A binder for this site on a bacterial DUF2267 domain-containing protein had to meet a largely helical surface crowded with acidic and basic side chains, with a phenylalanine among them. Such a surface poses a chemical problem: nonpolar groups gain from being buried, whereas charged groups need either water or a partner. Every structure and binding outcome described here came from computation, not measurement.

Target sequence: MKYDQFIKEVQMKIGFGSKDAALIATKATLETLGERLFNGEEKDVAAQLPRELGQYLNKVADRRTFGLDEFVQRVAFREGTDPNVARSHAKGVIGVLHKAVSDGEWDDILSQLPPDMKQFFA

Starting binder, a 78-residue minibinder: MTELDKLMEEYAKLFKKVKNDESISEEKKDILYNGKLEIYLYKWYYEKLNPGKDKKPREEKLEQIRENLKEVKEILSQ

Backbone model:
Amino acid sequence: MKYDQFIKEVQMKIGFGSKDAALIATKATLETLGERLFNGEEKDVAAQLPRELGQYLNKVADRRTFGLDEFVQRVAFREGTDPNVARSHAKGVIGVLHKAVSDGEWDDILSQLPPDMKQFFA
Amino acid sequence: MTELDKLMEEYAKLFKKVKNDESISEEKKDILYNGKLEIYLYKWYYEKLNPGKDKKPREEKLEQIRENLKEVKEILSQ
């Protein structure tokens, strides 16, 4: 999936937002996902994305284990939105990410996530 | 306004000052951003665990945040 297609799909999934809003949501969600993935999984995901988006997964050097509630708070902080808005945006971005990566890569992402995040990603 | 709120505001002022400054490396901007995020998350966890507003943040954590802010200011000044 190409960069412009990814952002357009995010824009459609998060509602009446601008292209800039879709980019902000994509950046916030992918950077936060990059904080949660480890053992090189973030690089494997980035290799299946356009370079402009893959760099967000690889930006963070300090990785942590956290669940869904903290994931949403981190996205909200990055977007400058309240957590309910950030939750909805993250769901949309993750849905487009699922379409953009292979089934094998998606399963690898899910294998690293706690149950609440697996359910949210599904 | 709590001391935690004042520390968050200091981070926000620094970030606003440097955010578009091309002479400051992305690494240094990331250090500042991550410091701000840490305070945001700590406040969120603190409020979640202590719903009453009478409880104060732990002094040990406030001291850690003060020292991190001092270090960030030194890094930005080179």

The starting binder met the target through its second helix, from Asp30 to Lys48. Each candidate was made from the best design so far and compared with it.

## Candidate 1

In p.Tyr40Lys + p.Leu41Ala + p.Lys48Ile, three binder residues changed. Tyr40 had hydrogen-bonded to target Gln73 and lain against it and Phe77, Leu41 had contacted Arg74, and Lys48 had formed a salt bridge with Asp69.

Relative to the starting design, this candidate was predicted to bind far worse, and it was discarded. No reliable docking emerged. Losing an aromatic ring, nonpolar bulk and a charge pair together was plausibly too costly, though their shares could not be separated.

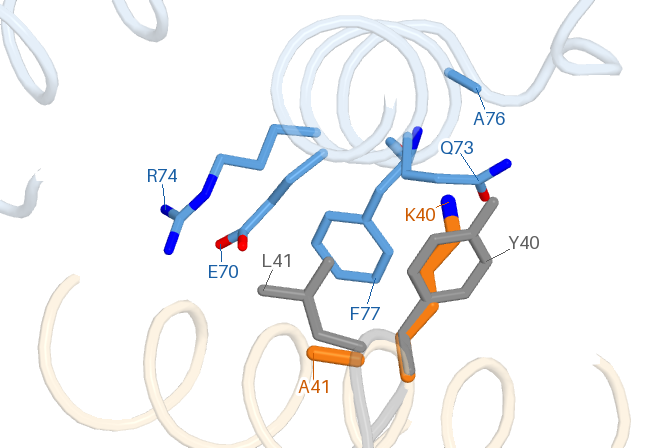
Mutations p.Leu41Ala + p.Tyr40Lys laid onto the earlier pose, with old side chains gray, new ones orange, and target Glu70, Gln73, Arg74, Ala76 and Phe77 blue. Each close-up shows one of several predicted models, with close polar atoms joined by dashes; a bond that most other predictions lack is treated as absent in the text.

## Candidate 2

The pair p.Lys17Arg + p.Tyr45Arg altered both helices. Binder Lys17 had made no lasting target contact, while Tyr45 had rested against target Glu70 and hydrogen-bonded to it.

With these mutations, the binder was predicted to hold the target about as tightly, and the starting design was retained. Arg17 remained uninvolved, and Arg45 formed a salt bridge with Glu70, apparently an even trade for the tyrosine's contacts.

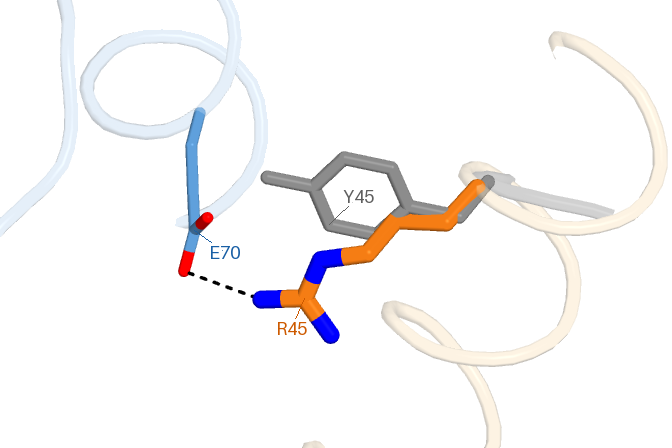
Mutation p.Tyr45Arg beside target Glu70.

## Candidate 3

Next came p.Tyr33Leu + p.Asn34Arg + p.Tyr45Arg. Binder Tyr33 had leaned on target Phe77 and Arg78, Asn34 had lacked a steady partner, and Tyr45 had engaged Glu70.

Owing to these mutations, the modelled complex strengthened, and all three were carried forward. Leu33 only grazed Phe77, Arg34 found no partner, and Arg45 paired with Glu70 despite the like charge of nearby Arg74. Since p.Tyr45Arg had seemed neutral before, relief of crowding at position 33 was a possible but unproven explanation.

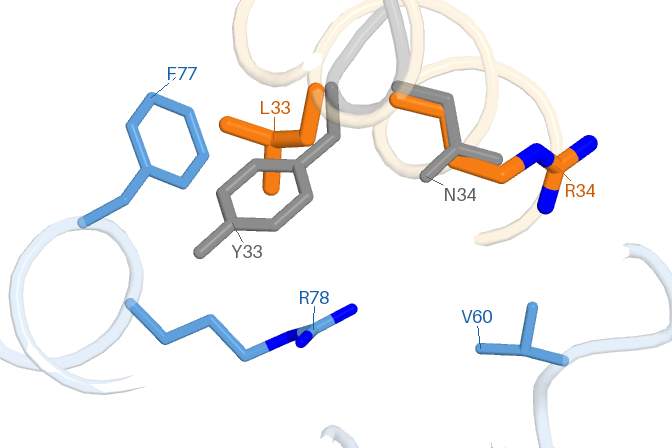
Mutations p.Tyr33Leu + p.Asn34Arg near target Val60, Phe77 and Arg78.

## Candidate 4

The single mutation p.Lys36Leu replaced a binder lysine that had lain against target Phe77.

Compared with the best design so far, this candidate was expected to bind far better, and Leu36 was kept. The leucine also contacted Phe77, and binder Phe15 and Leu33 now settled against that ring, while Lys19 hydrogen-bonded to the backbone of target Arg78. Exchanging a charged side chain for a compact, branched hydrocarbon likely allowed a nonpolar pocket to close around the phenylalanine.

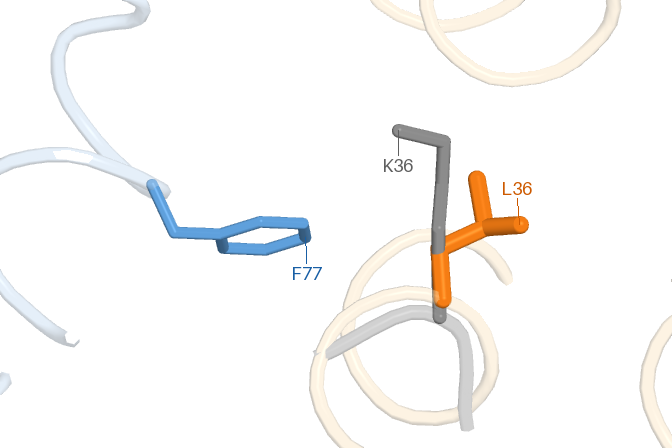
Mutation p.Lys36Leu beside target Phe77.

## Candidate 5

In p.Thr2Ser + p.Phe15Leu + p.Ile39Val, each side chain became smaller. Only Phe15, in the binder's first helix, had steadily touched the target, at Phe77.

With this set, the binder appeared in the model to bind more tightly, and all three mutations were adopted. Leu15 maintained the Phe77 contact, Ser2 and Val39 had no stable partners, and the Lys19 hydrogen bond disappeared. Leucine may have fitted the pocket more easily, but no candidate tested it alone.

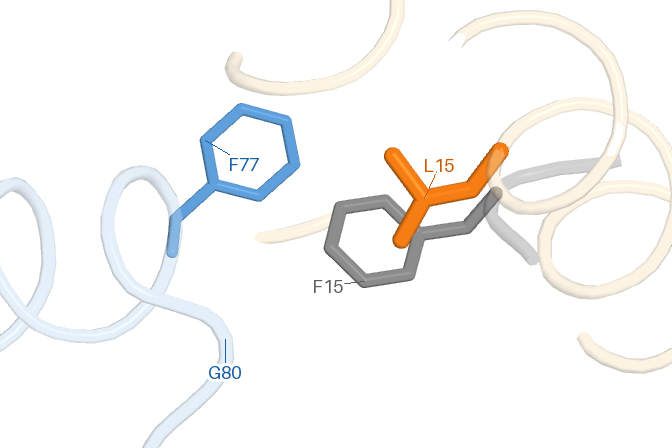
Mutation p.Phe15Leu near target Phe77 and Gly80.

## Candidate 6

The combination p.Lys19Glu + p.Leu37Ala reversed a charge and shortened a side chain. Binder Lys19 had brushed target Phe77 and Gly80, while Leu37 had sat against both Arg74 and Phe77.

Owing to this pair, the predicted complex weakened sharply, and neither mutation was kept. The binder could not be placed with confidence. Alanine may have left a cavity beside Phe77, although the charge reversal could also have contributed.

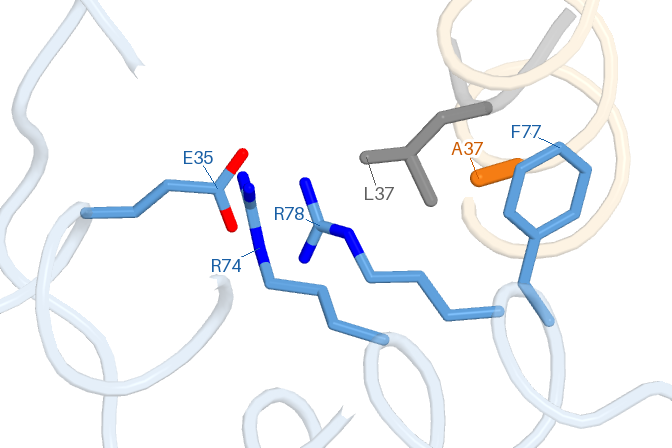
Mutation p.Leu37Ala laid onto the earlier pose, with target Glu35, Arg74, Phe77 and Arg78.

## Candidate 7

The set p.Leu15Phe + p.Lys19Leu + p.Leu37Ile changed three binder residues around target Phe77. Leu15 had pressed against the ring, Lys19 had skimmed it and Gly80, and Leu37 had touched it and Arg74.

Relative to the best design so far, the candidate was computed to bind far worse and was dropped. Its position on the target was uncertain. Every replacement was nonpolar, which suggested that hydrophobicity alone was insufficient and that shape mattered too.

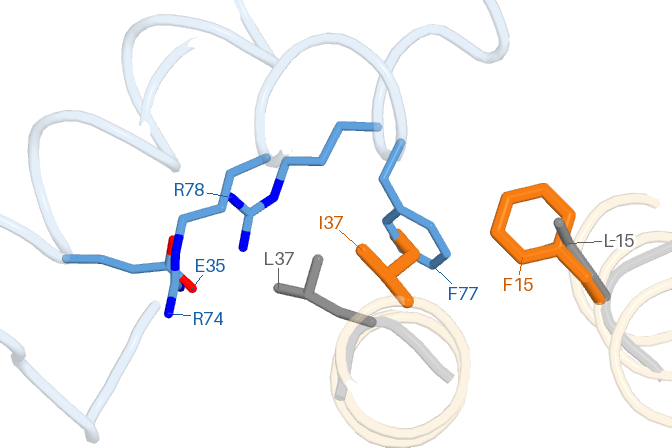
Mutations p.Leu37Ile + p.Leu15Phe laid onto the earlier pose, with target Glu35, Arg74, Phe77 and Arg78.

## Candidate 8

Mutation p.Leu33Tyr restored the original residue where the binder's leucine had been contacting target Phe77.

With tyrosine back, predicted binding was much looser, so Leu33 stayed. Tyr33 itself touched Phe77, but binder Tyr11 and Leu15 lost their hold on the ring, and the salt bridge from binder Asp30 to target Lys59 broke. The larger side chain probably kept its neighbors from closing in, consistent with the proposed crowding in candidate 3.

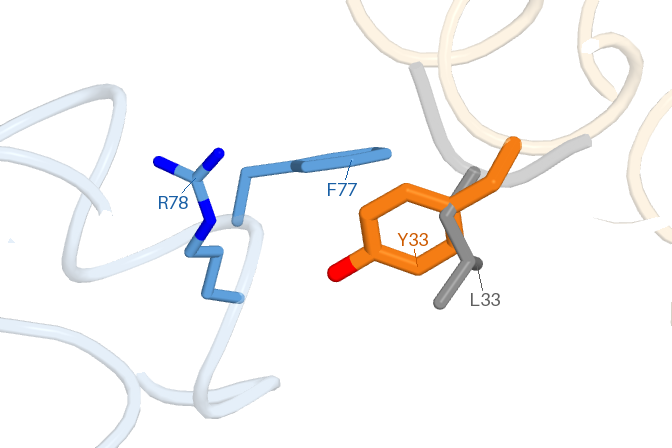
Mutation p.Leu33Tyr near target Phe77 and Arg78.

## Candidate 9

In p.Leu15Ile + p.Leu33Met + p.Leu37Ala, three binder leucines were replaced. All had contacted target Phe77, and Leu37 had also reached Arg74.

Owing to these mutations, the computed complex weakened greatly, and the leucines were retained. No dependable arrangement was found. Reshaping several walls of the pocket probably spoiled its fit, and the alanine shared with candidate 6 was a suspect.

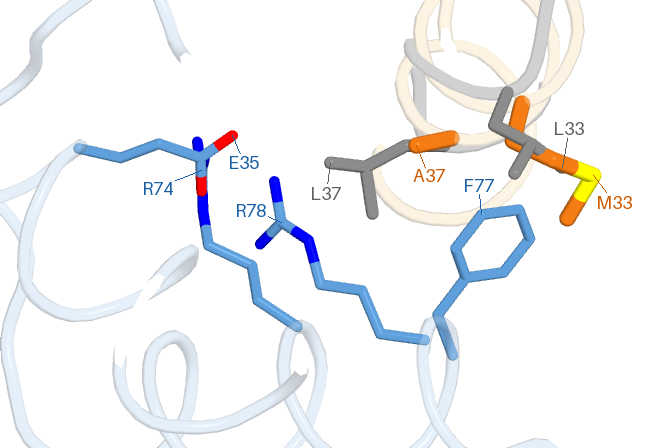
Mutations p.Leu37Ala + p.Leu33Met with target Glu35, Arg74, Phe77 and Arg78.

## Candidate 10

The set p.Asp30Glu + p.Leu33Pro + p.Arg45Val spanned the binder's second helix. Asp30 had paired with target Lys59 while lying near Glu31, Leu33 had contacted Phe77, and Arg45 had paired with Glu70 near Arg64 and Arg74.

Against the best design so far, this candidate was predicted to bind far worse and was set aside. Its docking was unresolved. Proline lacks a backbone amide hydrogen and may have distorted the helix, while valine could not replace the arginine's salt bridge.

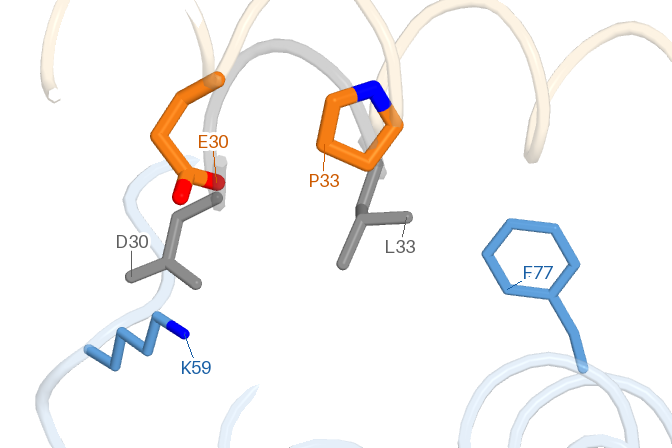
Mutations p.Asp30Glu + p.Leu33Pro with target Lys59 and Phe77.

## Candidate 11

The pair p.Tyr42Ser + p.Leu49Met altered the binder's second helix and the following loop. Neither original residue had held a steady target contact.

With this pair, the binder was predicted to bind more tightly, and both mutations were carried forward. Neither Ser42 nor Met49 engaged the target, so the contacts did not explain the gain.

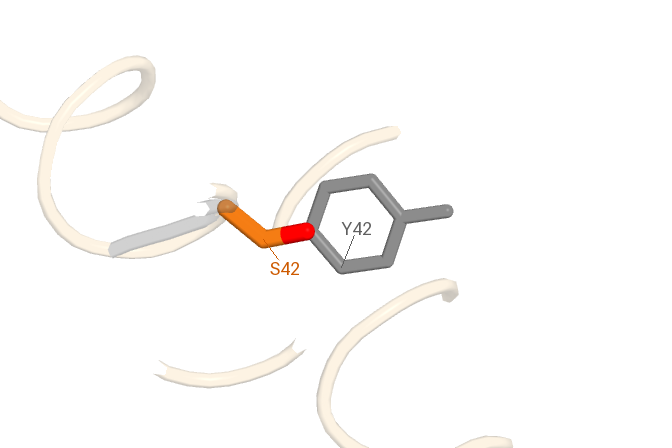
Mutation p.Tyr42Ser, with no target residue close enough to be drawn.

## Candidate 12

Next came p.Lys19Arg + p.Leu33Val + p.Leu41Val. In the best design so far, binder Lys19 and Leu33 had only brushed target Phe77, and Leu41 had rested on Arg74.

Owing to these mutations, the modelled complex weakened, and they were rejected. Arg19 and Val33 still grazed Phe77, while Val41 touched Glu70 and Arg74. Binder Glu38 now contacted Arg64 and paired with Arg74, but approached the like-charged Glu35. That repulsion, or valine's lower helix propensity, may have outweighed the added contacts.

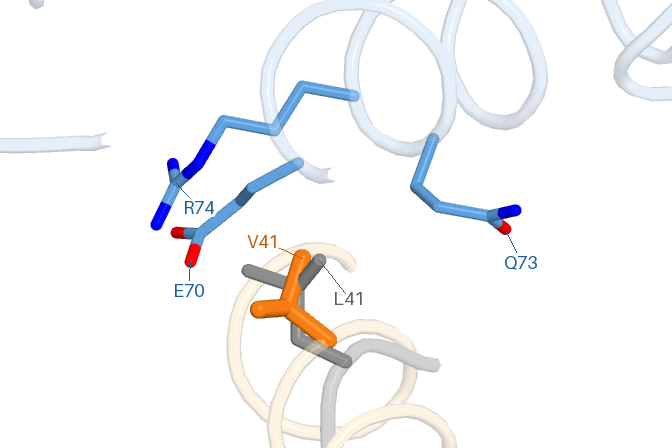
Mutation p.Leu41Val with target Glu70, Gln73 and Arg74.

## Candidate 13

In p.Leu36Asp + p.Leu41Arg + p.Arg45Lys, two binder leucines became charged. Leu36 had contacted target Phe77, Leu41 had contacted Arg74, and Arg45 had paired with Glu70.

Relative to the best design so far, the candidate was expected to bind far worse and was abandoned. No trustworthy complex resulted. Aspartate would be costly to bury against Phe77, and Arg41 would face the positive Arg74, so either could have been responsible.

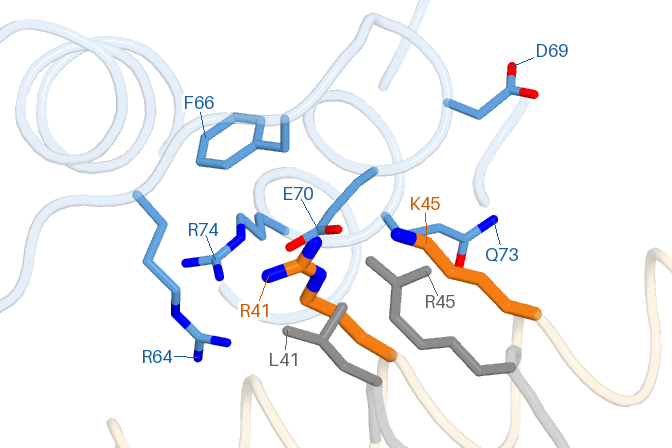
Mutations p.Leu41Arg + p.Arg45Lys laid onto the earlier pose, with target Arg64, Asp69, Glu70, Gln73 and Arg74.

## Candidate 14

Mutation p.Trp44Phe reduced a binder ring system that had covered target Asp69, Glu70 and Gln73.

With phenylalanine, the binder's predicted grip was far weaker, and Trp44 remained. Phe44 reached Asp69 and Gln73 but not Glu70. Binder Lys48 gained a salt bridge with Asp69, while Arg45 came near the like-charged Arg74. The broad face of tryptophan was apparently needed to span this patch.

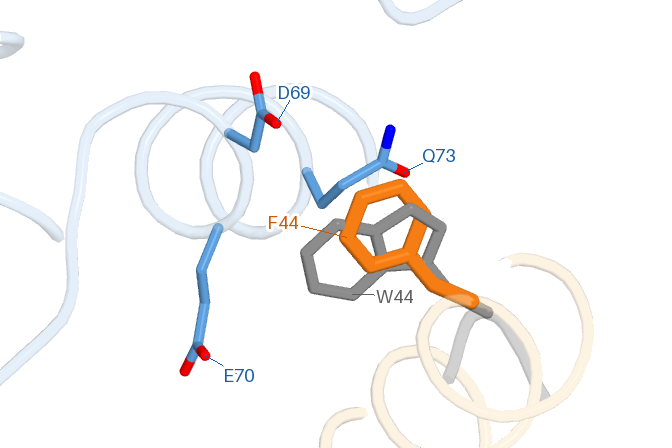
Mutation p.Trp44Phe with target Asp69, Glu70 and Gln73.

## Candidate 15

The pair p.Leu37Ile + p.Arg45Ser changed binder Leu37, which had lain against target Arg74 and Phe77, and Arg45, the partner of Glu70.

Owing to this pair, the predicted complex weakened markedly, and neither was adopted. Ile37 kept the same neighbors, but Ser45 no longer engaged the target. Leaving Glu70 unpaired was a likely cost, although isoleucine's different branching may also have mattered.

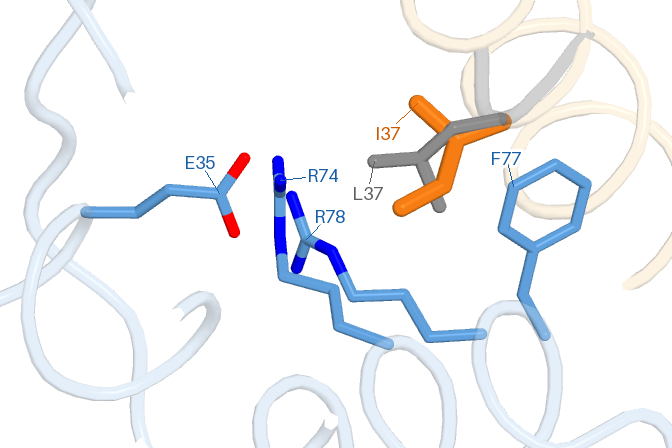
Mutation p.Leu37Ile with target Glu35, Arg74, Phe77 and Arg78.

## Candidate 16

Mutation p.Leu36Met substituted an unbranched side chain for a binder leucine that had contacted target Phe77.

Compared with the best design so far, this candidate was predicted to bind worse, so Leu36 was retained. Met36 still touched Phe77, but binder Tyr11 no longer did. Methionine, flexible like the original lysine, seemed less able than leucine to organize the pocket.

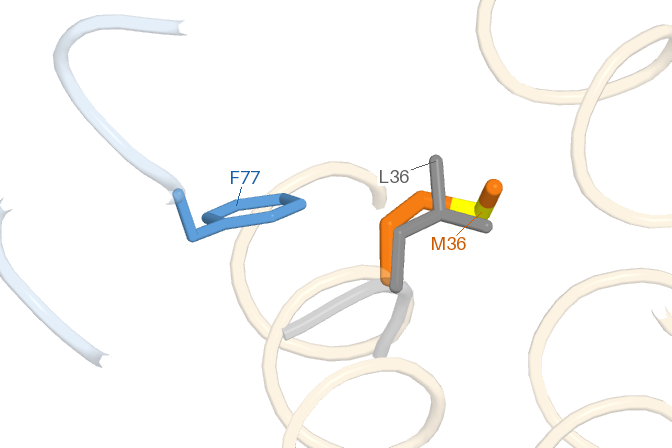
Mutation p.Leu36Met beside target Phe77.

## Candidate 17

In p.Leu37Trp + p.Tyr40Arg + p.Arg45His, three contacting binder residues changed. Leu37 had touched target Arg74 and Phe77, Tyr40 had bordered Phe77 and hydrogen-bonded to Gln73, and Arg45 had paired with Glu70.

With this set, predicted binding was much weaker, and the candidate was discarded. The model gave no credible placement. Excess bulk at position 37, charge beside Phe77 and a shorter partner for Glu70 were all possible causes.

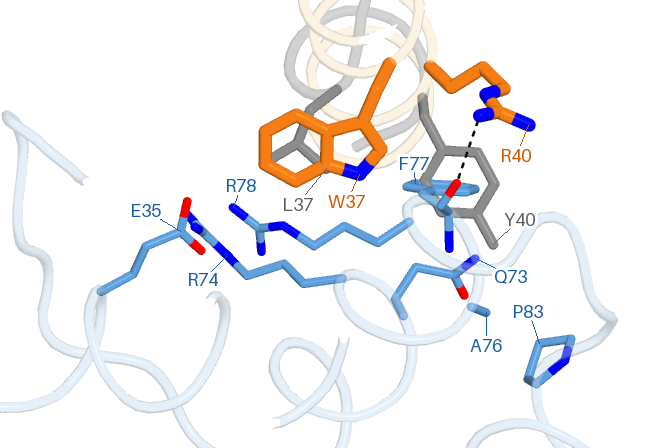
Mutations p.Leu37Trp + p.Tyr40Arg with target residues including Gln73, Arg74, Phe77 and Arg78.

## Candidate 18

Mutation p.Leu41Trp enlarged the binder side chain that had rested on target Arg74.

Owing to this mutation alone, the computed complex weakened severely, and Leu41 stayed. The binder had no well-defined position. Although tryptophan can stack against arginine, there was probably too little room here. Smaller replacements had also fared worse, albeit in combinations, suggesting a narrow size preference.

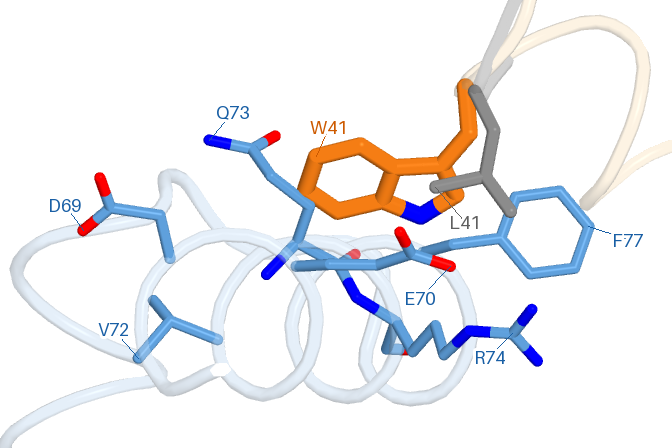
Mutation p.Leu41Trp laid onto the earlier pose, with target residues including Glu70, Gln73, Arg74 and Phe77.

## Candidate 19

Mutation p.Trp44His placed a small polar ring where the binder's tryptophan had spanned target Asp69, Glu70 and Gln73.

Relative to the best design so far, the candidate was computed to bind far worse and was not kept. His44 contacted Asp69 and Gln73 and hydrogen-bonded to Asp69, but missed Glu70. Binder Leu41 now touched Glu70, and Lys48 paired with Asp69. As with phenylalanine, new polar contacts apparently could not repay the lost ring area.

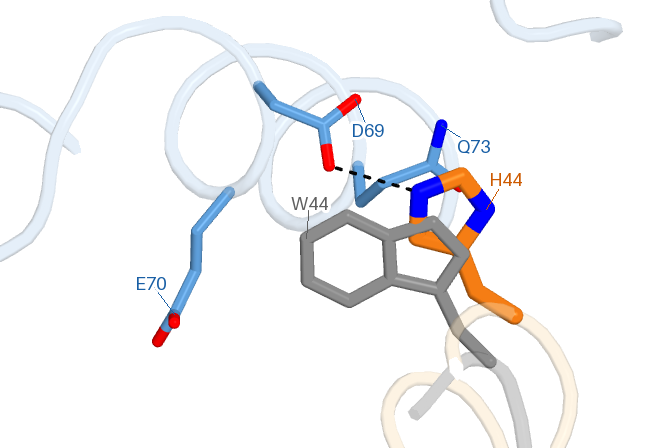
Mutation p.Trp44His with target Asp69, Glu70 and Gln73.

## The resulting design

Candidate 11 was the best overall, with a confidently modelled interface and far better predicted binding than the start. It carried p.Thr2Ser + p.Phe15Leu + p.Tyr33Leu + p.Asn34Arg + p.Lys36Leu + p.Ile39Val + p.Tyr42Ser + p.Tyr45Arg + p.Leu49Met.

Final sequence: MSELDKLMEEYAKLLKKVKNDESISEEKKDILLRGLLEVYLSKWRYEKMNPGKDKKPREEKLEQIRENLKEVKEILSQ

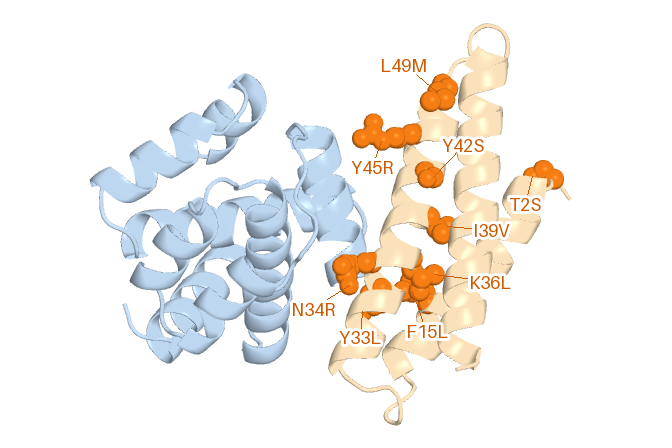
The whole final complex, with the target pale blue, the binder pale orange, and side chains that differ from the start as orange spheres.

## What the target favored

The predictions favored a close-fitting nonpolar pocket around target Phe77, built from binder Tyr11, Leu15, Leu36, Leu37 and Tyr40, with Tyr40 also hydrogen-bonding to Gln73. Single mutations supported leucine over lysine or methionine at position 36, and leucine over tyrosine at position 33 on the pocket's edge. Support for Leu15, Leu37 and Tyr40 came only from combined mutations.

Further along the helix, the predictions favored a medium-sized leucine at position 41 against target Arg74, and a broad tryptophan at position 44 across Asp69, Glu70 and Gln73. Salt bridges flanked this core, joining binder Asp30 to Lys59, Glu38 to Arg64 and Arg45 to Glu70, although tyrosine had seemed comparable at position 45.

The predictions argued against bulky rings at positions 33 and 41 and smaller rings at 44. Less directly, they disfavored charges within the Phe77 pocket, shortening Leu37, proline in the contacting helix and leaving Glu70 without a partner.